The target is the immunity protein Imm1 from Actinomycetes.

Target sequence: MMALAGLGDSPPCRDHGDRQRDSVGRMSVRAGLWSGLPDFDSAEHRYRVVACPADVDLLIEALGVPGCNDATLEHFGRDTDDEGECDHSVVLAVRGAWGYLHYVDPDFSGWPVGDERAPHVNEAYTDFPPGVGVPLEVLRALVLEFLETARRPDAVRWYTEADLFPSWRTRRSAIPD

Starting minibinder sequence: MTILKFVKLKRKVLERLEKDGGKDNERLKAIVDSYKESKKDGFPSPFDFMQDNYEEIKKLLKE

Modelled complex:
């Protein structure tokens, strides 16, 4: 069960054998889904490979099941960093009719400019700033673009950390002295 | 520590606690509980909290 162990314990590696540079190995994503948090006694963490639009549809459907917290996506087509770790991370969540995405790489951390009507996801281990939720069809388009390019999607405008930082991570400036 | 390393460290901590149900690593669970309070209050930031505890977390993840 090398695929499951490899999906669980080590990051995808772009420099794996040349067979993994075929369409599936290069243009696919490992998704690690959490369910049942914050109760670790009943929590589950499971992996799947997302390689085509149908897999994206199934991923979004799974994220919408009650009790599913989020998924972390890592793309097989990207490089490892100088410590042997995947050089990016994408976190997805679904709440009702709303999708959420946090994109991080060495040069960027941000969220889609979304709809203020989307619920604020502020849970023990899954959270997204206010104003970043998008309709599920937009989430689908973002995940498809990420799958196809291994890059930050261009289909939306993005908030950066600095754009959203004061609204939920603000510290009193009188203290830092 | 970069935001990318912070996100990945958080993920590794959750994976470890899921594996043990949190019962075999009480110190790591206590750190995670403190992290949740830091996130709630915003001081120190969750990033600063994890950076301040980085070496202890790494040590505990090896157990």
């Amino acid at each position: 069960m090398m695929a499951l162990a490899g999906l669980g314990d080590s990051p995808p590696c772009r420099d794996h054998g040349d067979r993994q540079r075929d369409s599936v190995g290069r243009m696919s994503v490992r998704a690690g889904l959490w369910s049942g948090l914050p109760d670790f006694d009943s929590a589950e963490h499971r992996y799947r490979v997302v390689a085509c639009p149908a897999d994206v549809d199934l991923l979004i459907e799974a994220l919408g099941v009650p009790g599913c917290n989020d998924a972390t996506l890592e793309h097989f087509g990207r490089d490892t960093d100088d410590e042997g770790e995947c050089d990016h991370s994408v976190v997805l969540a679904v709440r009702g009719a709303w999708g959420y995405l946090h994109y991080v790489d060495p040069d960027f951390s941000g969220w889609p400019v979304g709809d203020e009507r989307a619920p604020h996801v502020n849970e023990a281990y899954t959270d997204f700033p206010p104003g970043v939720g998008v309709p599920l069809e937009v989430l689908r388009a973002l995940v498809l673009e990420f799958l196809e390019t291994a890059r930050r999607p261009d289909a939306v405008r993005w908030y950066t950390e600095a754009d959203l930082f004061p609204s939920w991570r603000t510290r009193r400036s009188a203290i830092p002295d | 520590m970069t935001i990318l390393k912070f996100v990945k460290l958080k993920r590794k901590v959750l994976e470890r606690l899921e594996k043990d149900g949190g019962k075999d690593n009480e110190r790591l669970k206590a750190i995670v509980d403190s992290y949740k309070e830091s996130k709630k209050d915003g001081f120190p930031s969750p990033f600063d909290f994890m950076q301040d505890n980085y070496e202890e977390i790494k040590k505990l993840l090896k157990e």

All structures and binding outcomes here are computed predictions, not measurements.

Q: With the starting design as the baseline, what does V7E in the binder's helix 1 do?

A: The variant ranks about the same, so the baseline stays. V7 only grazes target S89 and V104, whereas the longer glutamate rests against target H102. The pose shifts, and binder R11 trades its salt bridge with target E74 for one with D70, an exchange that may roughly balance out.

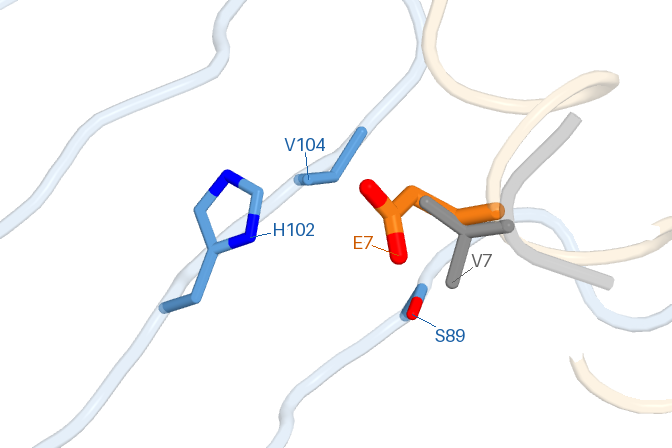
V7E is shown near target S89, H102 and V104, with the old side chain gray, the new one orange and target residues blue. Throughout, dashed lines are the polar contacts of just the one model drawn; the text counts only contacts that most of the models share.

Q: How does R11V/K23I/K39N/F43M fare?

A: It is a far poorer predicted binder, with no reliable pose. In the baseline, R11 (helix 1) and K39 (helix 2) form salt bridges with target E74 and D127, while K23 (a loop) and F43 (helix 3) lack steady contacts. Removing charge pairs is a plausible cause, but no single mutation can be blamed.

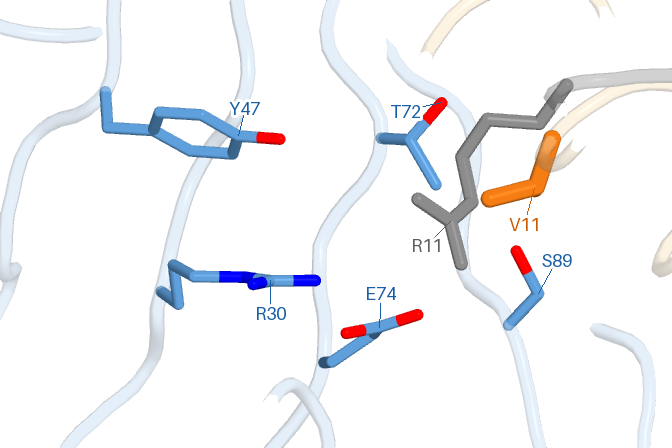
R11V is shown with target R30, T72 and E74.

Q: What about K8R/K10D/R11Y/E18M, all in helix 1?

A: This variant ranks far worse and cannot be placed confidently on the target. Before, K8 and R11 both pair with target E74, K10 skims target Y125 and D127, and E18 lies against target W34. Less positive charge near acidic residues could hurt, as could tyrosine's bulk, but the effects cannot be separated.

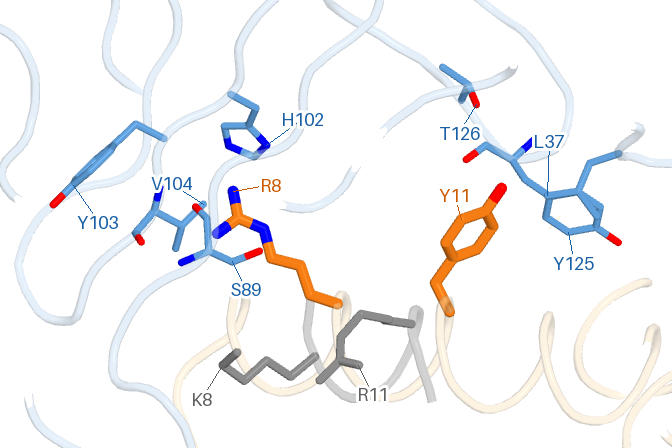
K8R and R11Y are shown with the variant laid onto the baseline pose, near target S89, H102, V104 and Y125.

Q: What is the effect of F43L in helix 3?

A: The predicted effect is neutral. Unlike the phenylalanine, leucine finds a steady partner in target R171, and binder S45 and D48 gain packing against target W168 and R172. Added contacts alone do not guarantee a better ranking.

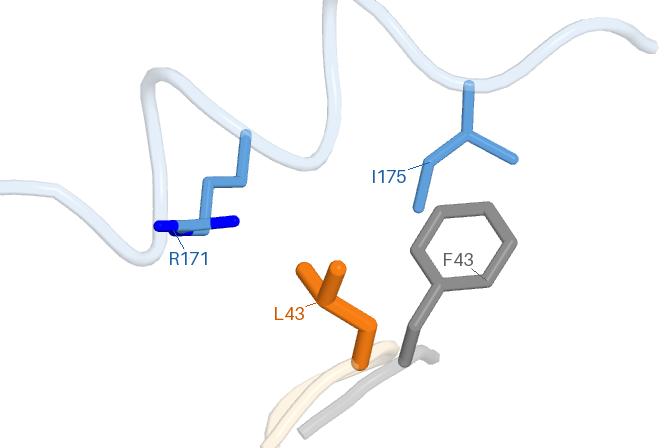
F43L is shown with target R171 and I175.

Q: How does R11W in helix 1 compare with the baseline?

A: It underperforms in silico. Tryptophan lies against target W34, D70, T72 and V91 and hydrogen-bonds to T72, but arginine's salt bridge with target E74 is gone and the pose shifts. The broad, rigid ring apparently fails to make up for a flexible, charged side chain.

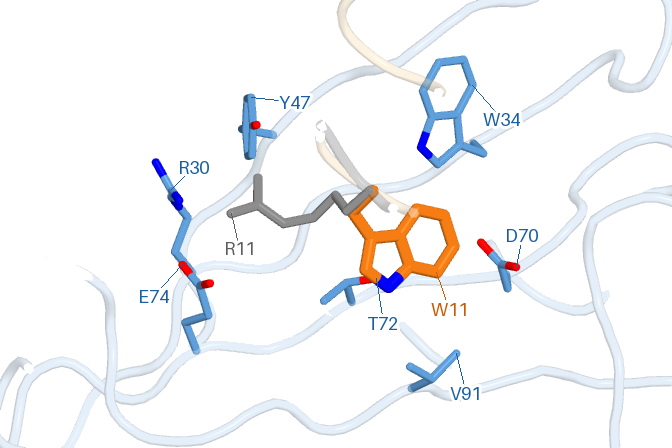
R11W is shown among target W34, D70, T72, E74 and V91.

Q: What happens with K12Y in helix 1?

A: The variant is expected to be a weaker binder. Lysine's salt bridge with target E85 gives way to a hydrogen bond and packing with the same residue. Either the lost charge or the added ring could be responsible.

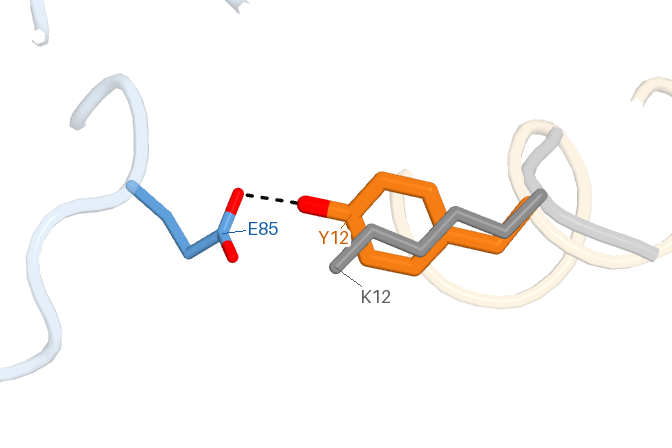
K12Y is shown beside target E85.

Q: And K12R, at the same position?

A: It ranks level with the baseline. Arginine holds no steady contact with target E85, while binder S45 gains one with target W168. That salt bridge therefore looks dispensable, and tyrosine's cost may instead reflect its shape or the loss of positive charge near an acidic loop.

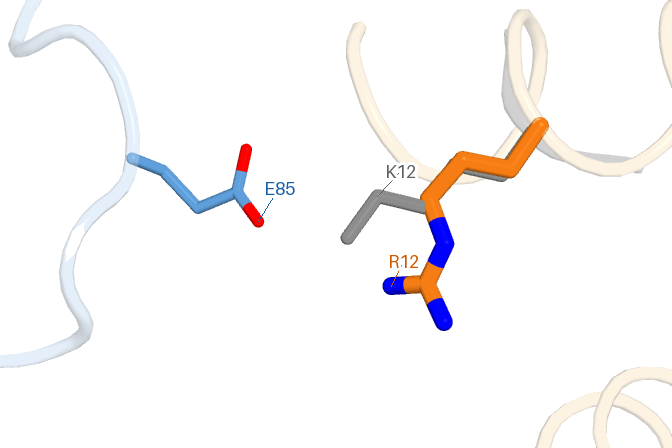
K12R is shown beside target E85.

Q: What does E15A in helix 1 do?

A: The predicted effect is negative. Glutamate touches target H45 and hydrogen-bonds to target Y47, whereas alanine merely brushes target W34. Binder K8 also loses its links to target E74 and the H88 backbone. Alanine is probably too short here, and contacts gained elsewhere do not compensate.

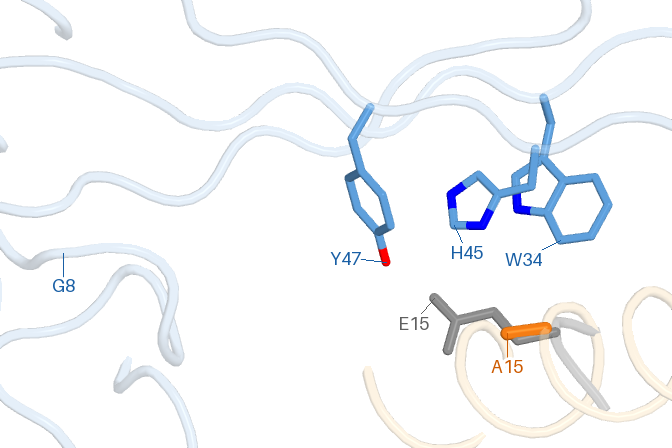
E15A is shown with target W34, H45 and Y47.

Q: How does L4Q, near the start of helix 1, fare?

A: It ranks far worse, and no dependable pose emerges. Leucine nestles against target D87, H88, V104 and P106. Glutamine is similar in size, but its amide is costly to shield from water, which suggests that this site needs a nonpolar side chain.

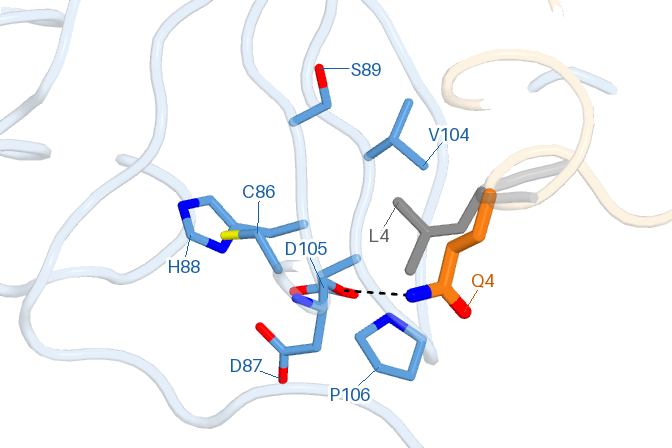
L4Q is shown with target D87, H88, V104 and P106.

Q: What about L4S?

A: It too is a far poorer predicted binder without a trustworthy pose. Serine is both polar and too small to cover the surface leucine occupies. Together, these single mutations point to L4 as a hydrophobic anchor.

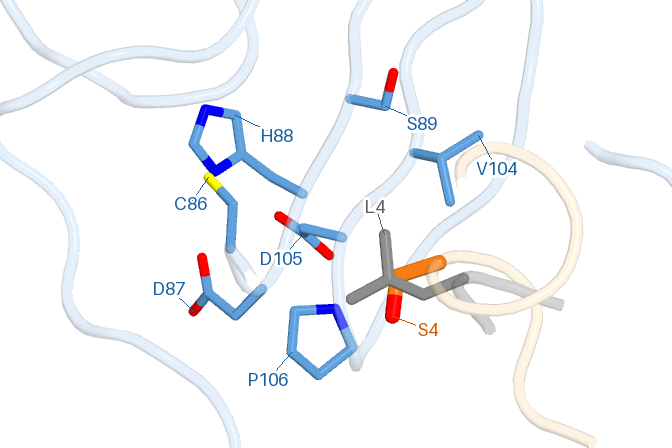
L4S is shown with target D87, H88, V104 and P106.

Q: What is the effect of I3V/V7E/L14K/K36V, spanning helices 1 and 2?

A: The variant outperforms the baseline in silico and replaces it. In a shifted pose, K14 keeps leucine's contacts with target W34 and Y125 and adds a salt bridge with target D70, as suits a hydrocarbon stem with a charged tip. V3 retains target V104 and S109, E7 meets target S89, and V36 retains target A124. Binder K5 and K8 lose salt bridges. V7E alone is neutral, and none of the four can be credited individually.

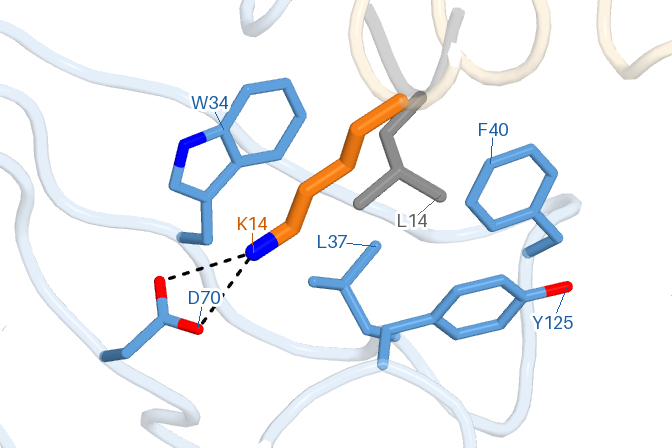
L14K is shown with target W34, L37, F40, D70 and Y125.

Q: On this new baseline, what does S45A in helix 3 do?

A: It ranks worse. Serine rests against target W168, while alanine makes no lasting contact. Since only a hydroxyl is removed, that group probably helps hold this part of the helix against the target.

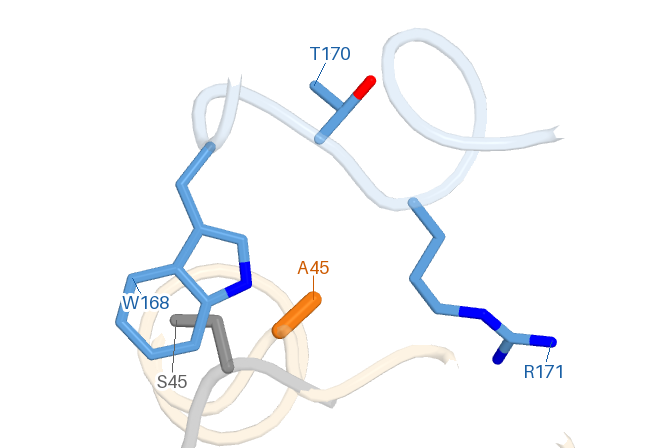
S45A is shown with target W168, T170 and R171.

Q: How does E18V in helix 1 compare?

A: Predicted binding is essentially unchanged, and the mutation is not kept. Valine preserves glutamate's contacts with target W34 and A43 and adds target F40. This position seems to supply packing without needing a charge.

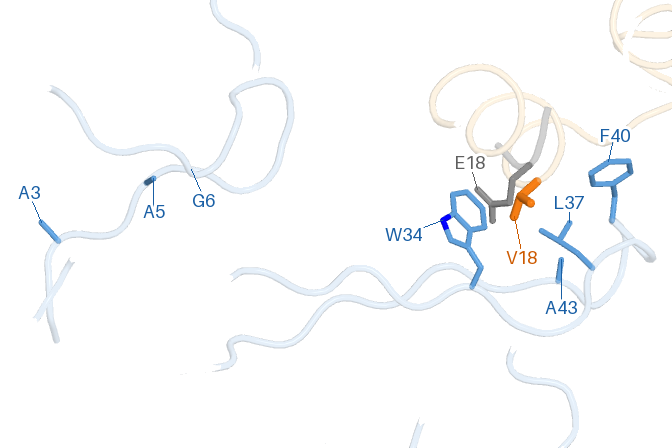
E18V is shown with target W34, F40 and A43.

Q: What happens with G22P, in the loop after helix 1?

A: The variant is expected to be a much stronger binder and becomes the baseline. Glycine has no steady partner, but the proline ring sits against target F40. Binder E18 also reaches F40, S45 hydrogen-bonds to the target's W168 backbone, and F47 meets target R169. Proline may help both by covering an aromatic side chain and by stiffening the loop.

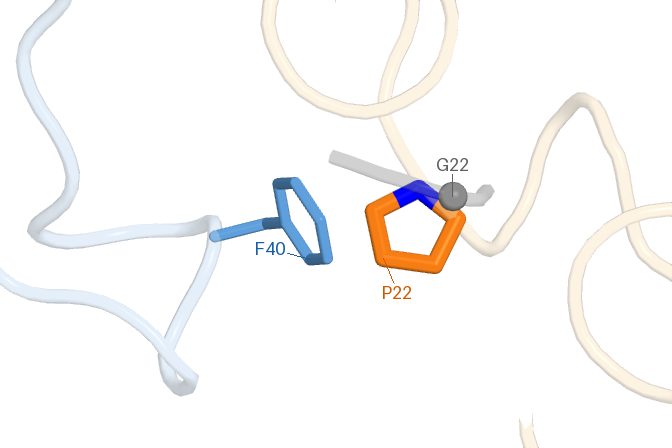
G22P is shown beside target F40.

Q: What does P44M in helix 3 do?

A: The predicted effect is strongly negative. Proline only brushes target W168 and methionine has no steady contact, so direct packing explains little. However, neighbouring binder F43 and S45 lose their hydrogen bonds with W168, suggesting that proline sets the local backbone shape.

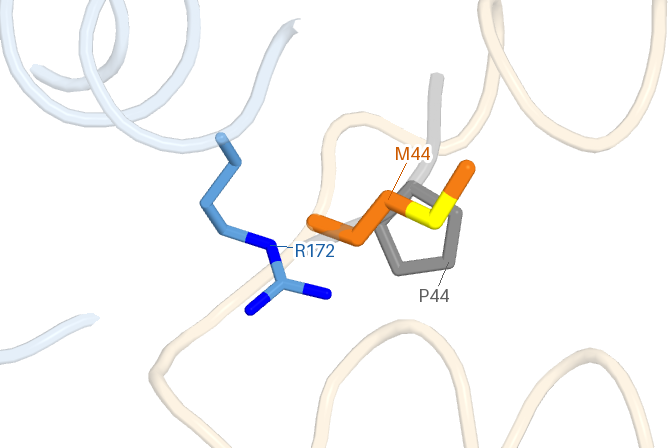
P44M is shown with target R172.

Q: How does E18V/S45A/F47I/D48E, mostly in helix 3, fare?

A: It underperforms in silico. V18 adds target A43, I47 and E48 both touch target W168 and R172, and position 48 keeps its salt bridge with target R171. A45, however, loses serine's hydrogen bond and packing with W168. S45A is a reasonable suspect given its earlier cost alone, though the other mutations may contribute.

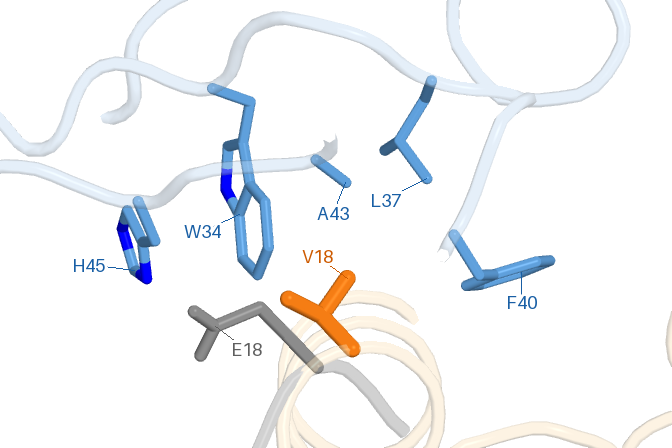
E18V is shown with target W34, F40 and A43.

Q: What about M1F/F43E/P46I/F47I, at the N-terminus and in helix 3?

A: This is a poorer predicted binder. In the baseline, F43 now sits among target residues including F128, F165 and W168, and glutamate keeps none of those contacts. F1 leaves target V104, P106 and S109 for I175, while I46 loses target W168 and I47 retains it. A charge probably suits the aromatic patch badly, but its share of the loss is unknown.

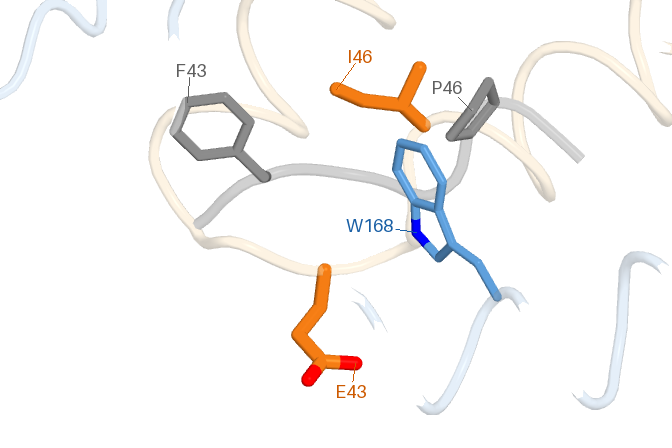
F43E and P46I are shown near target W168, with the old binder laid onto the new pose.

Q: What is the effect of P46G in helix 3?

A: The variant ranks better and is carried forward as the baseline. Glycine gives up proline's contact with target W168, so local packing does not explain the gain. Elsewhere, some contacts go, while binder K14 gains target F40 and binder K39 and K40 hydrogen-bond to target N122. A freer backbone may let the binder settle differently.

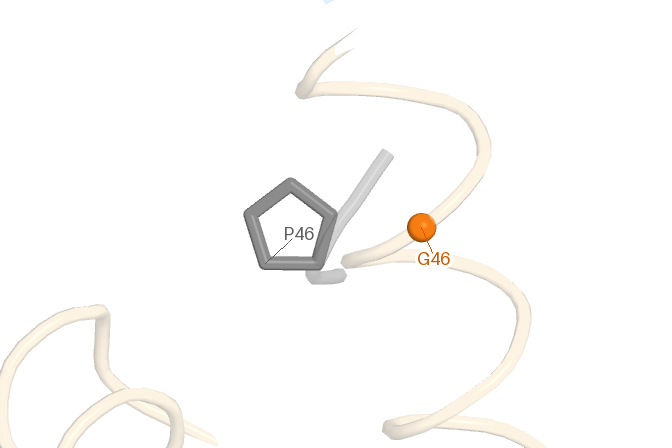
P46G is shown with the old binder laid onto the new pose and no target residue close enough to draw.

Q: How does L4I/E7M/E15A/F43L, in helices 1 and 3, compare?

A: It is expected to be a much weaker binder. I4 loses target S89, M7 trades S89 for target V91, and A15 leaves target H45 for W34. L43 touches target D127 and F165 but lacks phenylalanine's contacts with H102, W111 and W168. E15A has already hurt alone, and the once neutral F43L may matter now that the ring is engaged, but neither is isolated here.

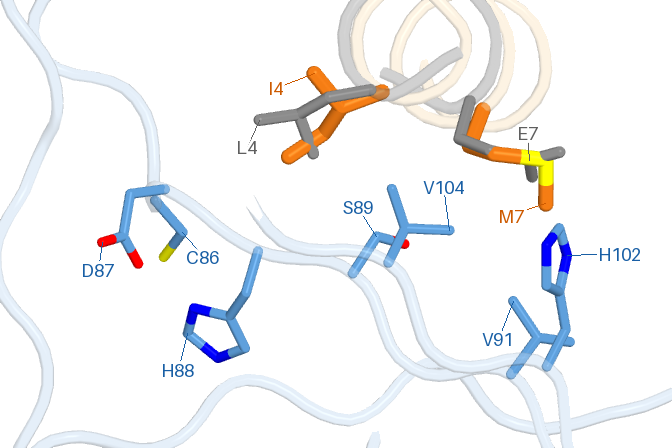
L4I and E7M are shown with target H88, S89, V91, H102 and V104.

The best design overall carries I3V/V7E/L14K/G22P/K36V/P46G. It ranks far better than the start, and its interface is predicted with confidence.

Final sequence: MTVLKFEKLKRKVKERLEKDGPKDNERLKAIVDSYVESKKDGFPSGFDFMQDNYEEIKKLLKE

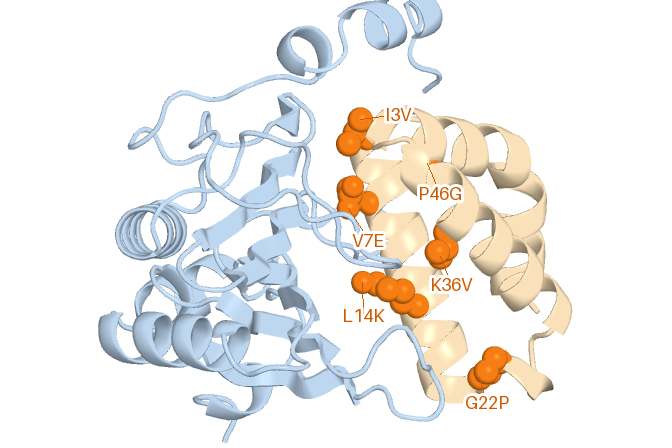
The final complex is shown with the target pale blue, the binder pale orange and the side chains that differ from the start as orange spheres.

Against Imm1, the predictions favor a helix 1 anchored by leucine at position 4, lying against target D87, H88, S89 and V104. They favor keeping positive side chains at binder positions 11 and 12, and probably at 8, which pairs with target D81 and E85. Glutamate is preferred to alanine at 15, beside target H45. V3, E7, K14 and V36 are supported as a group, with K14 lying along target W34, F40 and Y125.

Beyond that helix, the predictions favor proline at 22 against target F40, while binder V32, V36 and K39 cover the target loop from N122 to D127. In helix 3, they favor proline at 44 and glycine at 46, and probably an aromatic ring at 43 facing target H102, W111, F165 and W168. Serine is preferred to alanine at 45, although it has no steady contact in the final pose.

The changes to avoid, by these predictions, are polar residues at binder position 4, tryptophan at 11, tyrosine at 12, alanine at 15 or 45, and methionine at 44. Extra hydrophobic contact is not enough in itself, and backbone shape appears to matter alongside side-chain fit.